The target is integration host factor subunit beta, from Spirochaetota.

Target sequence: MTLNSLIDKIYQRLFERIKKHEIRWILNFVIEETRAALCAGEEVKLQNLGTFRLNYRKGKKVRHPATGKIHSPPPHHAVCFIPAGSLKKIVRNYKKI

Starting binder sequence: GEEEEVEEMFKEMRRRAERLKEESPEKSELANLLNFLLNVMAKAFNGQMALAKKNMSPEEFEKFKKRFLKKYKKKYKKLEKIIEKIEEN

A model of the two together, with the target as the first chain:
Amino acid sequence: MTLNSLIDKIYQRLFERIKKHEIRWILNFVIEETRAALCAGEEVKLQNLGTFRLNYRKGKKVRHPATGKIHSPPPHHAVCFIPAGSLKKIVRNYKKI
Amino acid sequence: GEEEEVEEMFKEMRRRAERLKEESPEKSELANLLNFLLNVMAKAFNGQMALAKKNMSPEEFEKFKKRFLKKYKKKYKKLEKIIEKIEEN
């Protein structure tokens, strides 16, 4: 599924009430606001899909093979996605036909 | 002030979402999507304001706030024009 094919589906579902470039603007706006919320440390929950949030990661200790010295990579934040239970139920019964 | 104006814009759009819920099942679905977008917008707005206030001097923050509120109002007005088309049909 491409962004263009999604815009076409939304356009048809709305009975052509909203122009395609306006649908594209809304989709980009949702993406922009989600990125801004995550960069500010906020969670973004999409009902029936899941939750995006930041997860803090500490680097594991790693022994350098050449010197034997132990060091840790710098800690950092990563974006994490947690699927909703309703999505897990639907996907659990997936059969490749 | 401009900050109160943005708050009133959010309140008005939430009132519009409530009106759409009562019109039809299809418009109720659209109202739920609008409420989702408004919730994300509020999180993004509040988060960015808090981060700027923490990282800027009072003078720098006031300049940022004025510019940020102006840009946010433009986005809101564009969203409002799109929602008006849904309300009219």

The structures here are computed, and so is every effect on binding: these are reasonable estimates from a structure prediction model, and nothing has been measured.

Step 1 makes two replacements in the binder's second helix, E to A at position 29 and G to E at position 47. Together they are predicted to impair binding severely, and the running best stays the starting design. Before the change, the binder's E29 forms a salt bridge with the target's R13, while G47 only brushes the target's A40. Afterwards the model finds no dependable placement for the binder. A29 cannot pair with R13, and E47 puts a large charged side chain where there was none, which may be the greater problem. The pair does not show which replacement matters more.

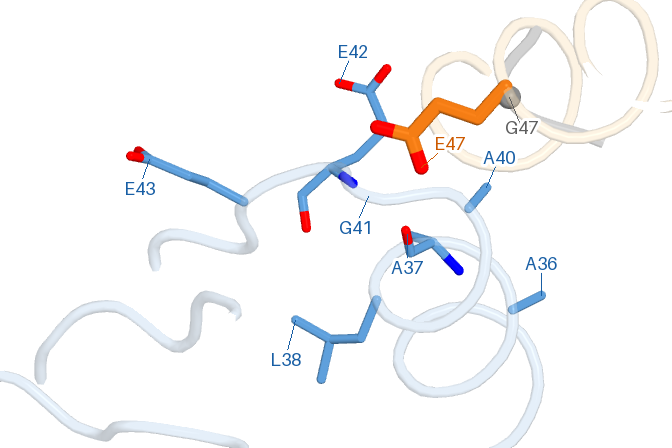
Close-up of G47E laid onto the earlier design's pose, with the old side chain in gray, the new one in orange and target residues A36, A37, L38, A40, G41, E42 and E43 in blue. Only one of the repeated predictions is pictured each time, with dashes for its possible hydrogen bonds; the discussion ignores those that don't recur across predictions.

Step 2 changes A to K at position 44 and Q to N at position 48, both in the second helix. Computed binding goes down by a wide margin, so the starting design is still the running best. The binder's A44 rests against the target's E33, A36 and A37, and Q48 lies at the edge of A36 and A40. With the replacements in place, the predicted complex loses its defined arrangement. Lysine could in principle attract E33, but its length is probably hard to fit beside two small alanines.

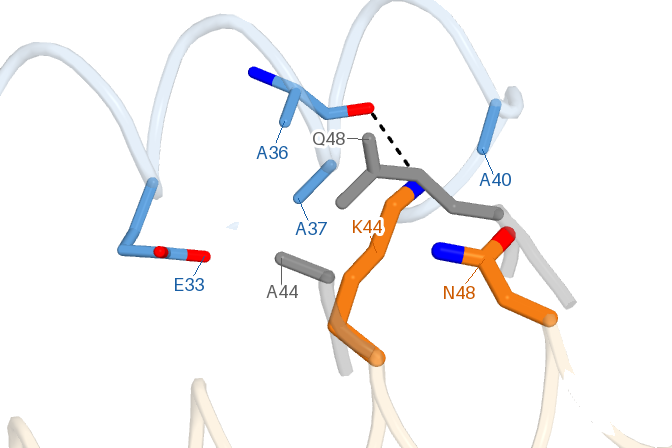
Close-up of A44K and Q48N, with target residues E33, A36, A37 and A40.

Step 3 combines E to Q at position 29 with K to V at position 75, in the third helix. Predicted affinity is lower, though the complex keeps a recognizable interface, and the running best does not change. Q29 only grazes the target's R13, where E29 had formed a salt bridge. V75 still touches the target's F29 and adds W25, but it cannot keep the salt bridge that K75 makes with E33. The binder's A44 also loses its contact with A36. The likely cost is the loss of paired charges, although the step does not separate the two sites.

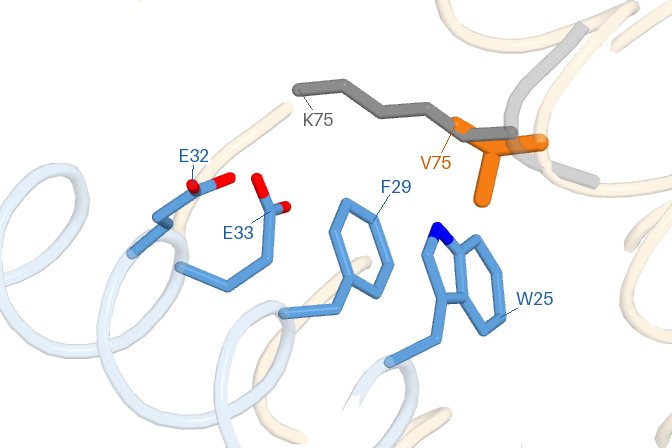
Close-up of K75V, with target residues W25, F29, E32 and E33.

Step 4 replaces K with A at position 43, in the second helix, and E with K at position 84, in the third. Computed binding is essentially unchanged, and the starting design is kept. K43 lies against the target's E42, and the much shorter A43 still does. Position 84 has no lasting contact with the target before or after. The binder's F36 gains contacts with V30 and V44, and V40 gains one with T34, yet these bring no predicted benefit. The contacts do not explain why.

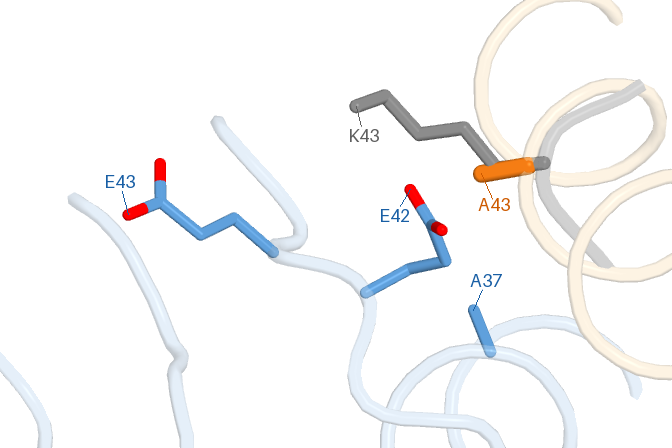
Close-up of K43A, with target residues A37, E42 and E43.

Step 5 brings A to L at position 44 and L to M at position 79, in the third helix. The pair is predicted to impair binding severely, leaving the running best as it was. A44 sits against the target's E33, A36 and A37, while L79 covers W25. In the variant neither contact can be assigned, because the binder's position is no longer well defined. Leucine is much bulkier than alanine, so crowding at position 44 is a plausible cause. Methionine at position 79 is a milder change, but its share is not isolated.

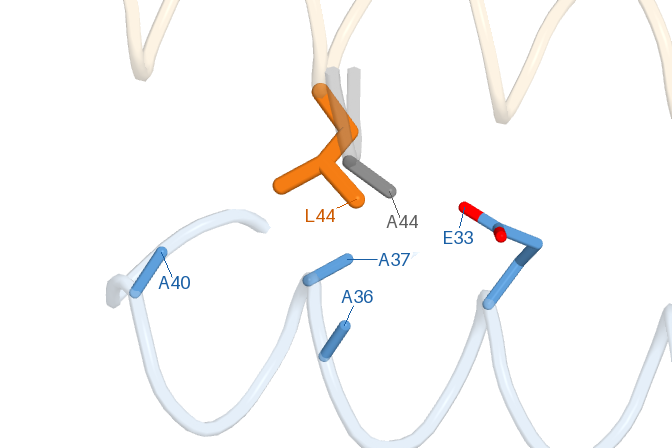
Close-up of A44L, with target residues E33, A36, A37 and A40.

Step 6 tries A to V at position 44 together with N to D at position 89, in the loop at the binder's end. Predicted affinity is far lower, and the starting design remains the running best. The contacts at stake are those of A44 with the target's E33, A36 and A37, and that of N89 with R17. The model gives no trustworthy pose for the new pair. Aspartate's negative charge should not be unwelcome near R17, so the added bulk of V44 is the likelier suspect, though this remains an inference.

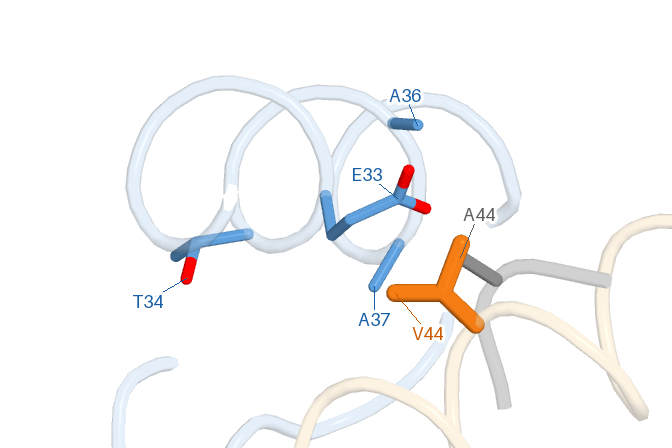
Close-up of A44V, with target residues E33, T34, A36 and A37.

Step 7 replaces K with L at position 75 and K with Q at position 85, both in the third helix. Computed binding falls sharply, and the running best is retained. In that design K75 touches the target's F29 and forms a salt bridge with E33, while K85 lies against I18 and forms a salt bridge with E22. After the change the interface is no longer predicted with any certainty. Both replacements remove a positive charge that faces an acidic target residue, which probably weakens the hold of this helix.

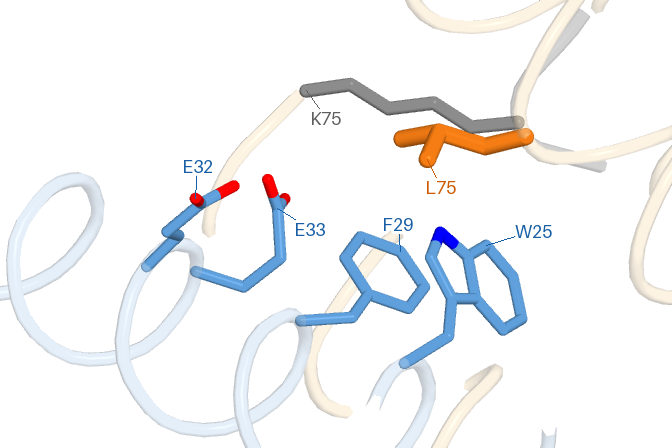
Close-up of K75L, with target residues W25, F29, E32 and E33.

Step 8 places I at position 44 instead of A, and I at position 48 instead of Q. This is predicted to impair binding severely, so the starting design carries on. A44 has its close contacts with the target's E33, A36 and A37, and Q48 has its marginal ones with A36 and A40. The variant has no reliable predicted pose. Two bulky, branched side chains now face a patch lined with small alanines, and crowding there is a reasonable explanation, although the step cannot divide the effect between them.

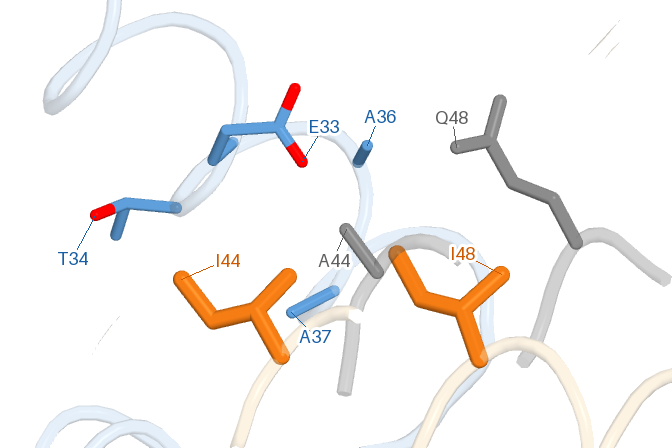
Close-up of A44I and Q48I, with target residues E33, T34, A36 and A37.

Step 9 introduces F to L at position 36 and K to G at position 43, both in the second helix. Computed binding goes down, without the complex falling apart, and the running best is unchanged. L36 still reaches the target's L46, as F36 does. G43 merely skims A37 and E42, whereas K43 rests more fully on E42. Part of the loss may come from leucine offering less surface than phenylalanine's aromatic ring, but the glycine arrives in the same step and could contribute as well.

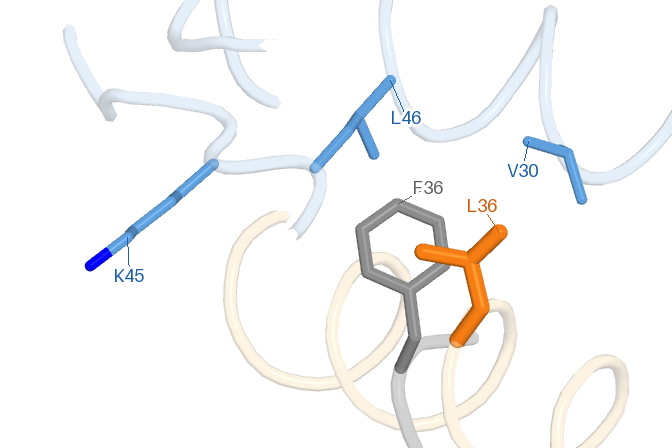
Close-up of F36L, with target residues V30, K45 and L46.

Step 10 pairs G to L at position 47 with K to L at position 78, in the third helix. Predicted affinity drops steeply, and the starting design is still the one to beat. G47 lightly touches the target's A40, and K78 lies along W25. With both leucines present, the model cannot place the binder consistently. A large side chain at position 47 may not fit so close to the target. The loss of the lysine next to W25 could matter too, and nothing here tells the two apart.

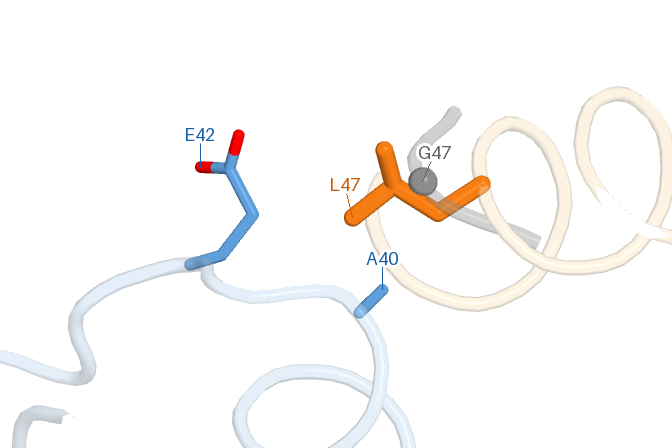
Close-up of G47L, with target residues A40 and E42.

Step 11 changes K to R at position 43 and its neighbor A to P at position 44. Binding is predicted to be much weaker, and the running best stays in place. K43 contacts the target's E42, and A44 contacts E33, A36 and A37. None of this can be read with confidence in the variant. Arginine keeps the positive charge of lysine, so the more likely culprit is proline, which tends to disrupt a helix when placed in its middle.

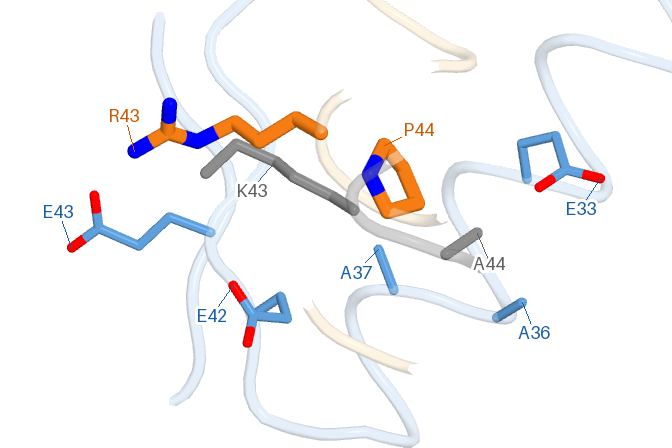
Close-up of A44P and K43R, with target residues E33, A36, A37, E42 and E43.

Step 12 makes two replacements in the second helix, L to H at position 33 and F to W at position 36. Computed binding goes up, and this variant becomes the running best. Position 33 has no lasting target contact before or after. W36 keeps the contact with the target's L46, adds V30 and makes a hydrogen bond to the backbone of K45. The binder's L51 also gains A40, while E29 loses its salt bridge with R13, L30 loses L14 and L37 loses V30. Tryptophan's larger aromatic surface is the likely source of the gain, though H33 came with it and its part is untested.

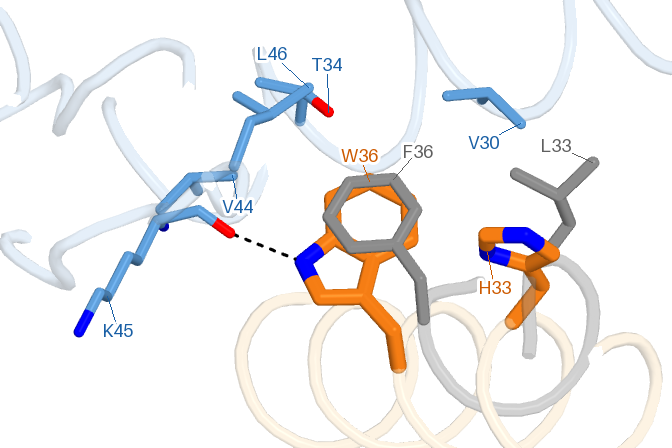
Close-up of F36W and L33H, with target residues V30, T34, V44, K45 and L46.

Step 13 works from the design with H33 and W36, replacing R with K at position 15, in the first helix, and K with A at position 43. Predicted affinity is lower, so the running best is not replaced. Position 15 makes no steady contact with the target in either version. A43 still rests on the target's E42 but lacks the hydrogen bond that K43 makes to the backbone of E43. That loss may explain the result. The same K43A replacement made no real difference in step 4, where no such bond was present.

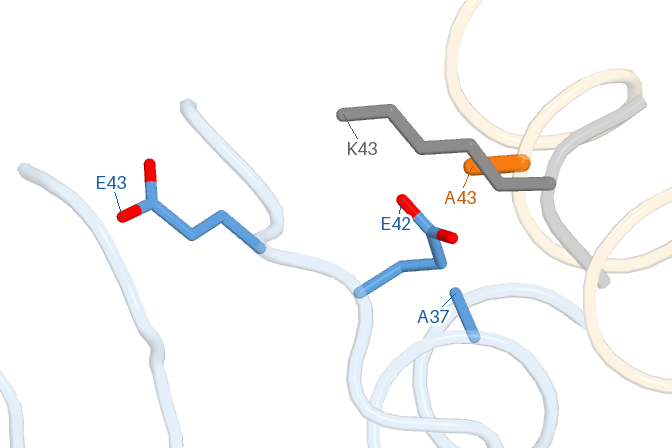
Close-up of K43A, with target residues A37, E42 and E43.

Step 14 shortens two side chains of the second helix, L to V at position 30 and V to A at position 40. The combination is predicted to impair binding severely, and the design with H33 and W36 is kept. In that design L30 has no lasting target contact, while V40 lies against the target's E33. The variant's pose cannot be trusted. These contacts do not account for so large a loss, and the two replacements are not separated.

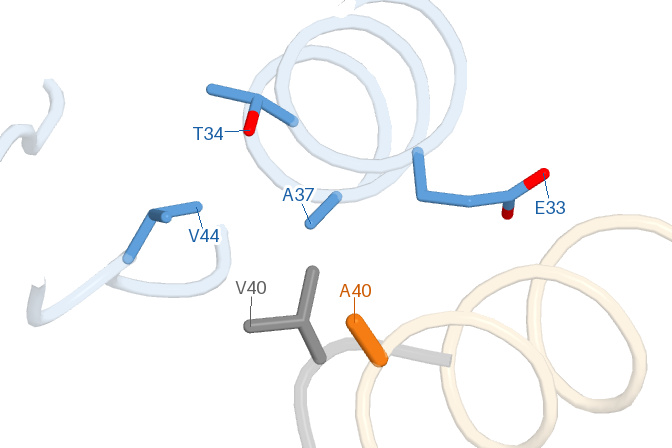
Close-up of V40A, with target residues E33, T34, A37 and V44.

Step 15 alters the third helix, K to P at position 78 and I to E at position 86. Computed binding collapses, and the running best is unaffected. K78 had covered the target's W25, and I86 had rested on I18. Neither contact survives in a form the model supports. Proline within the helix probably distorts it, which could disturb the whole face that meets the target. Glutamate also swaps a nonpolar side chain for a charged one, so the blame may be shared.

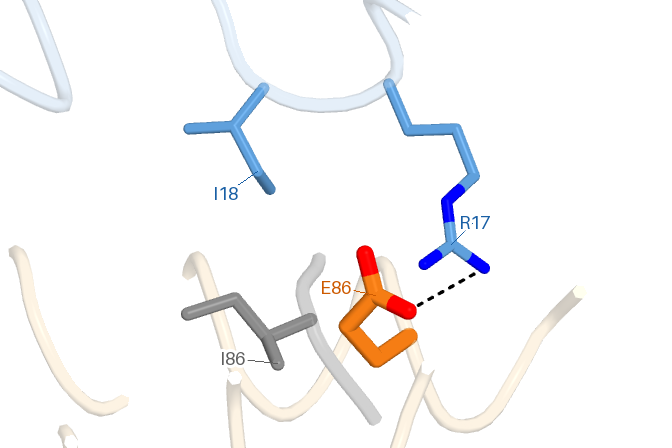
Close-up of I86E, with target residues R17 and I18.

Step 16 replaces L with Q at position 51, in the second helix, and K with M at position 85, in the third. Computed binding goes down, and the running best holds. Q51 only skirts the target's C39 and A40, where L51 sits firmly on A40. M85 still touches E22 but loses the salt bridge with it and the contact with I18. Elsewhere L79 and I82 lose W25, and I86 loses I18, while L37 gains V30 and K75 gains a salt bridge with E33. The uncharged methionine's inability to pair with E22 is one probable reason.

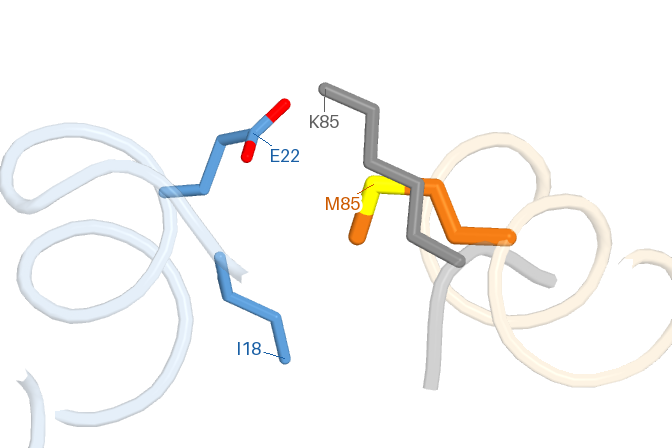
Close-up of K85M, with target residues I18 and E22.

Step 17 puts A in place of L at position 37 and A in place of V at position 40, both in the second helix. The pair is predicted to improve binding, and it joins H33 and W36 in the new running best. A37 still touches the target's F29, and A40 still touches E33. The binder's E29 regains its salt bridge with R13, and L30 now meets I10 and L14. In exchange, W36 and K43 lose their hydrogen bonds to the backbones of K45 and E43, and L79 loses W25. Smaller side chains may relieve crowding here. V40A also appeared in step 14, so it is evidently tolerable in the right company.

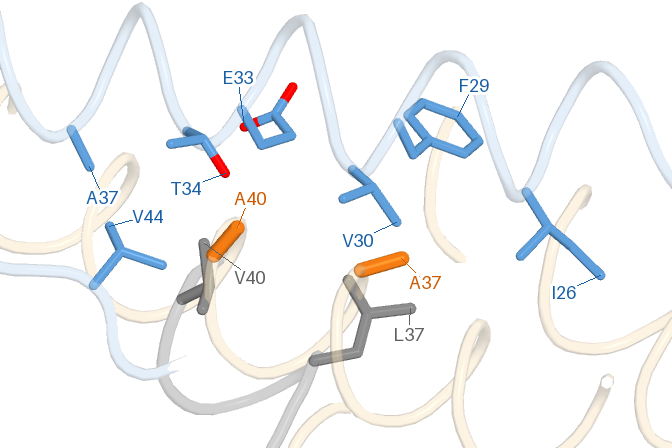
Close-up of V40A and L37A, with target residues I26, F29, V30, E33, T34, A37 and V44.

Step 18 substitutes I for N at position 35 and L for M at position 49, in the second helix. Computed binding is practically level with the running best, which is retained. Neither position has a steady contact with the target, before or after, so a small effect is unsurprising. The one recorded difference is at the binder's N39, which loses its hydrogen bond to the backbone of the target's K45.

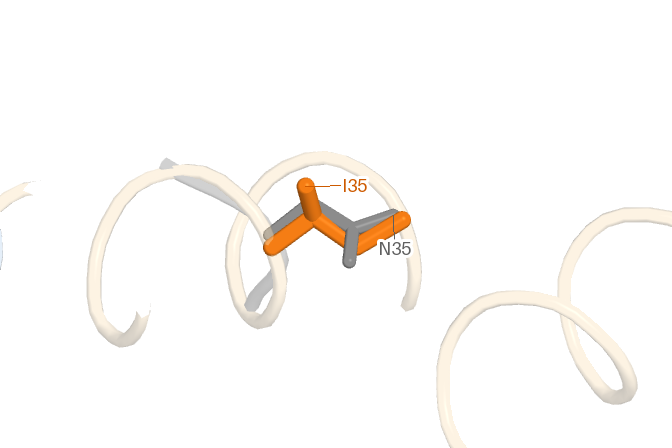
Close-up of N35I, with no target residue close enough to be drawn.

Step 19 exchanges L for W at position 30 and L for K at position 34, both in the second helix. Predicted affinity is much lower, and the running best stands. L30 sits among the target's I10, L14 and I26, and L34 also rests on I26. With W30 and K34 the binder has no settled predicted position. A charged lysine is poorly suited to a nonpolar neighbor such as I26, and tryptophan may be too large for its site, but the two effects are not resolved.

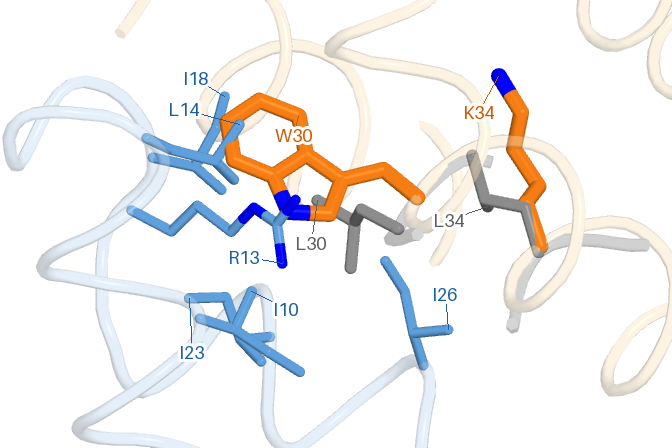
Close-up of L30W and L34K laid onto the earlier design's pose, with target residues I10, R13, L14, I18, I23 and I26.

The overall best is therefore the design from step 17, which carries L33H, F36W, L37A and V40A. Its computed binding is far better than that of the starting design, and its interface is predicted with confidence.

Final binder sequence: GEEEEVEEMFKEMRRRAERLKEESPEKSELANHLNWALNAMAKAFNGQMALAKKNMSPEEFEKFKKRFLKKYKKKYKKLEKIIEKIEEN

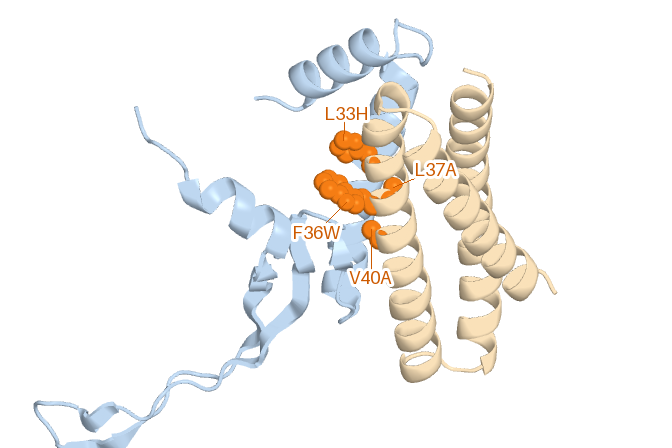
The whole final complex, with the target in pale blue, the binder in pale orange and the side chains that differ from the start shown as orange spheres.

For this target, the predictions favor a binder whose second helix is small where it meets the target's alanines and broad where it meets nonpolar residues. Position 44 should stay alanine: beside the target's E33, A36 and A37, every replacement tried (K, L, V, I and P) accompanies a severe predicted loss, though always with a second change. Glycine at 47 also looks worth keeping, since both E and L there coincide with a collapse.

Position 36 favors a large aromatic side chain. In the final design W36 covers the target's V30, L46 and L49 and makes a hydrogen bond to the backbone of Q47. Alanines at 37 and 40 suit the surface near F29 and E33, at least as a pair. Positions 30 and 34 appear to need nonpolar side chains of moderate size against I10, L14 and I26, and L51 does a similar job on A40.

In the third helix, lysines at 75 and 85 answer the target's acidic E33 and E22, and every uncharged replacement tried there comes with weaker predicted binding. E29 offers the reverse pairing with R13, but it seems less essential, because step 12 improves the prediction without that salt bridge. K78 beside W25 and I86 beside I18 are best left alone, although neither was tested by itself. Position 43 is more forgiving, with alanine neutral in one setting and part of a loss in another.

What to avoid, on these predictions, is bulk at 44 and 47, proline within the helices, and the loss of positive charge opposite E22 and E33.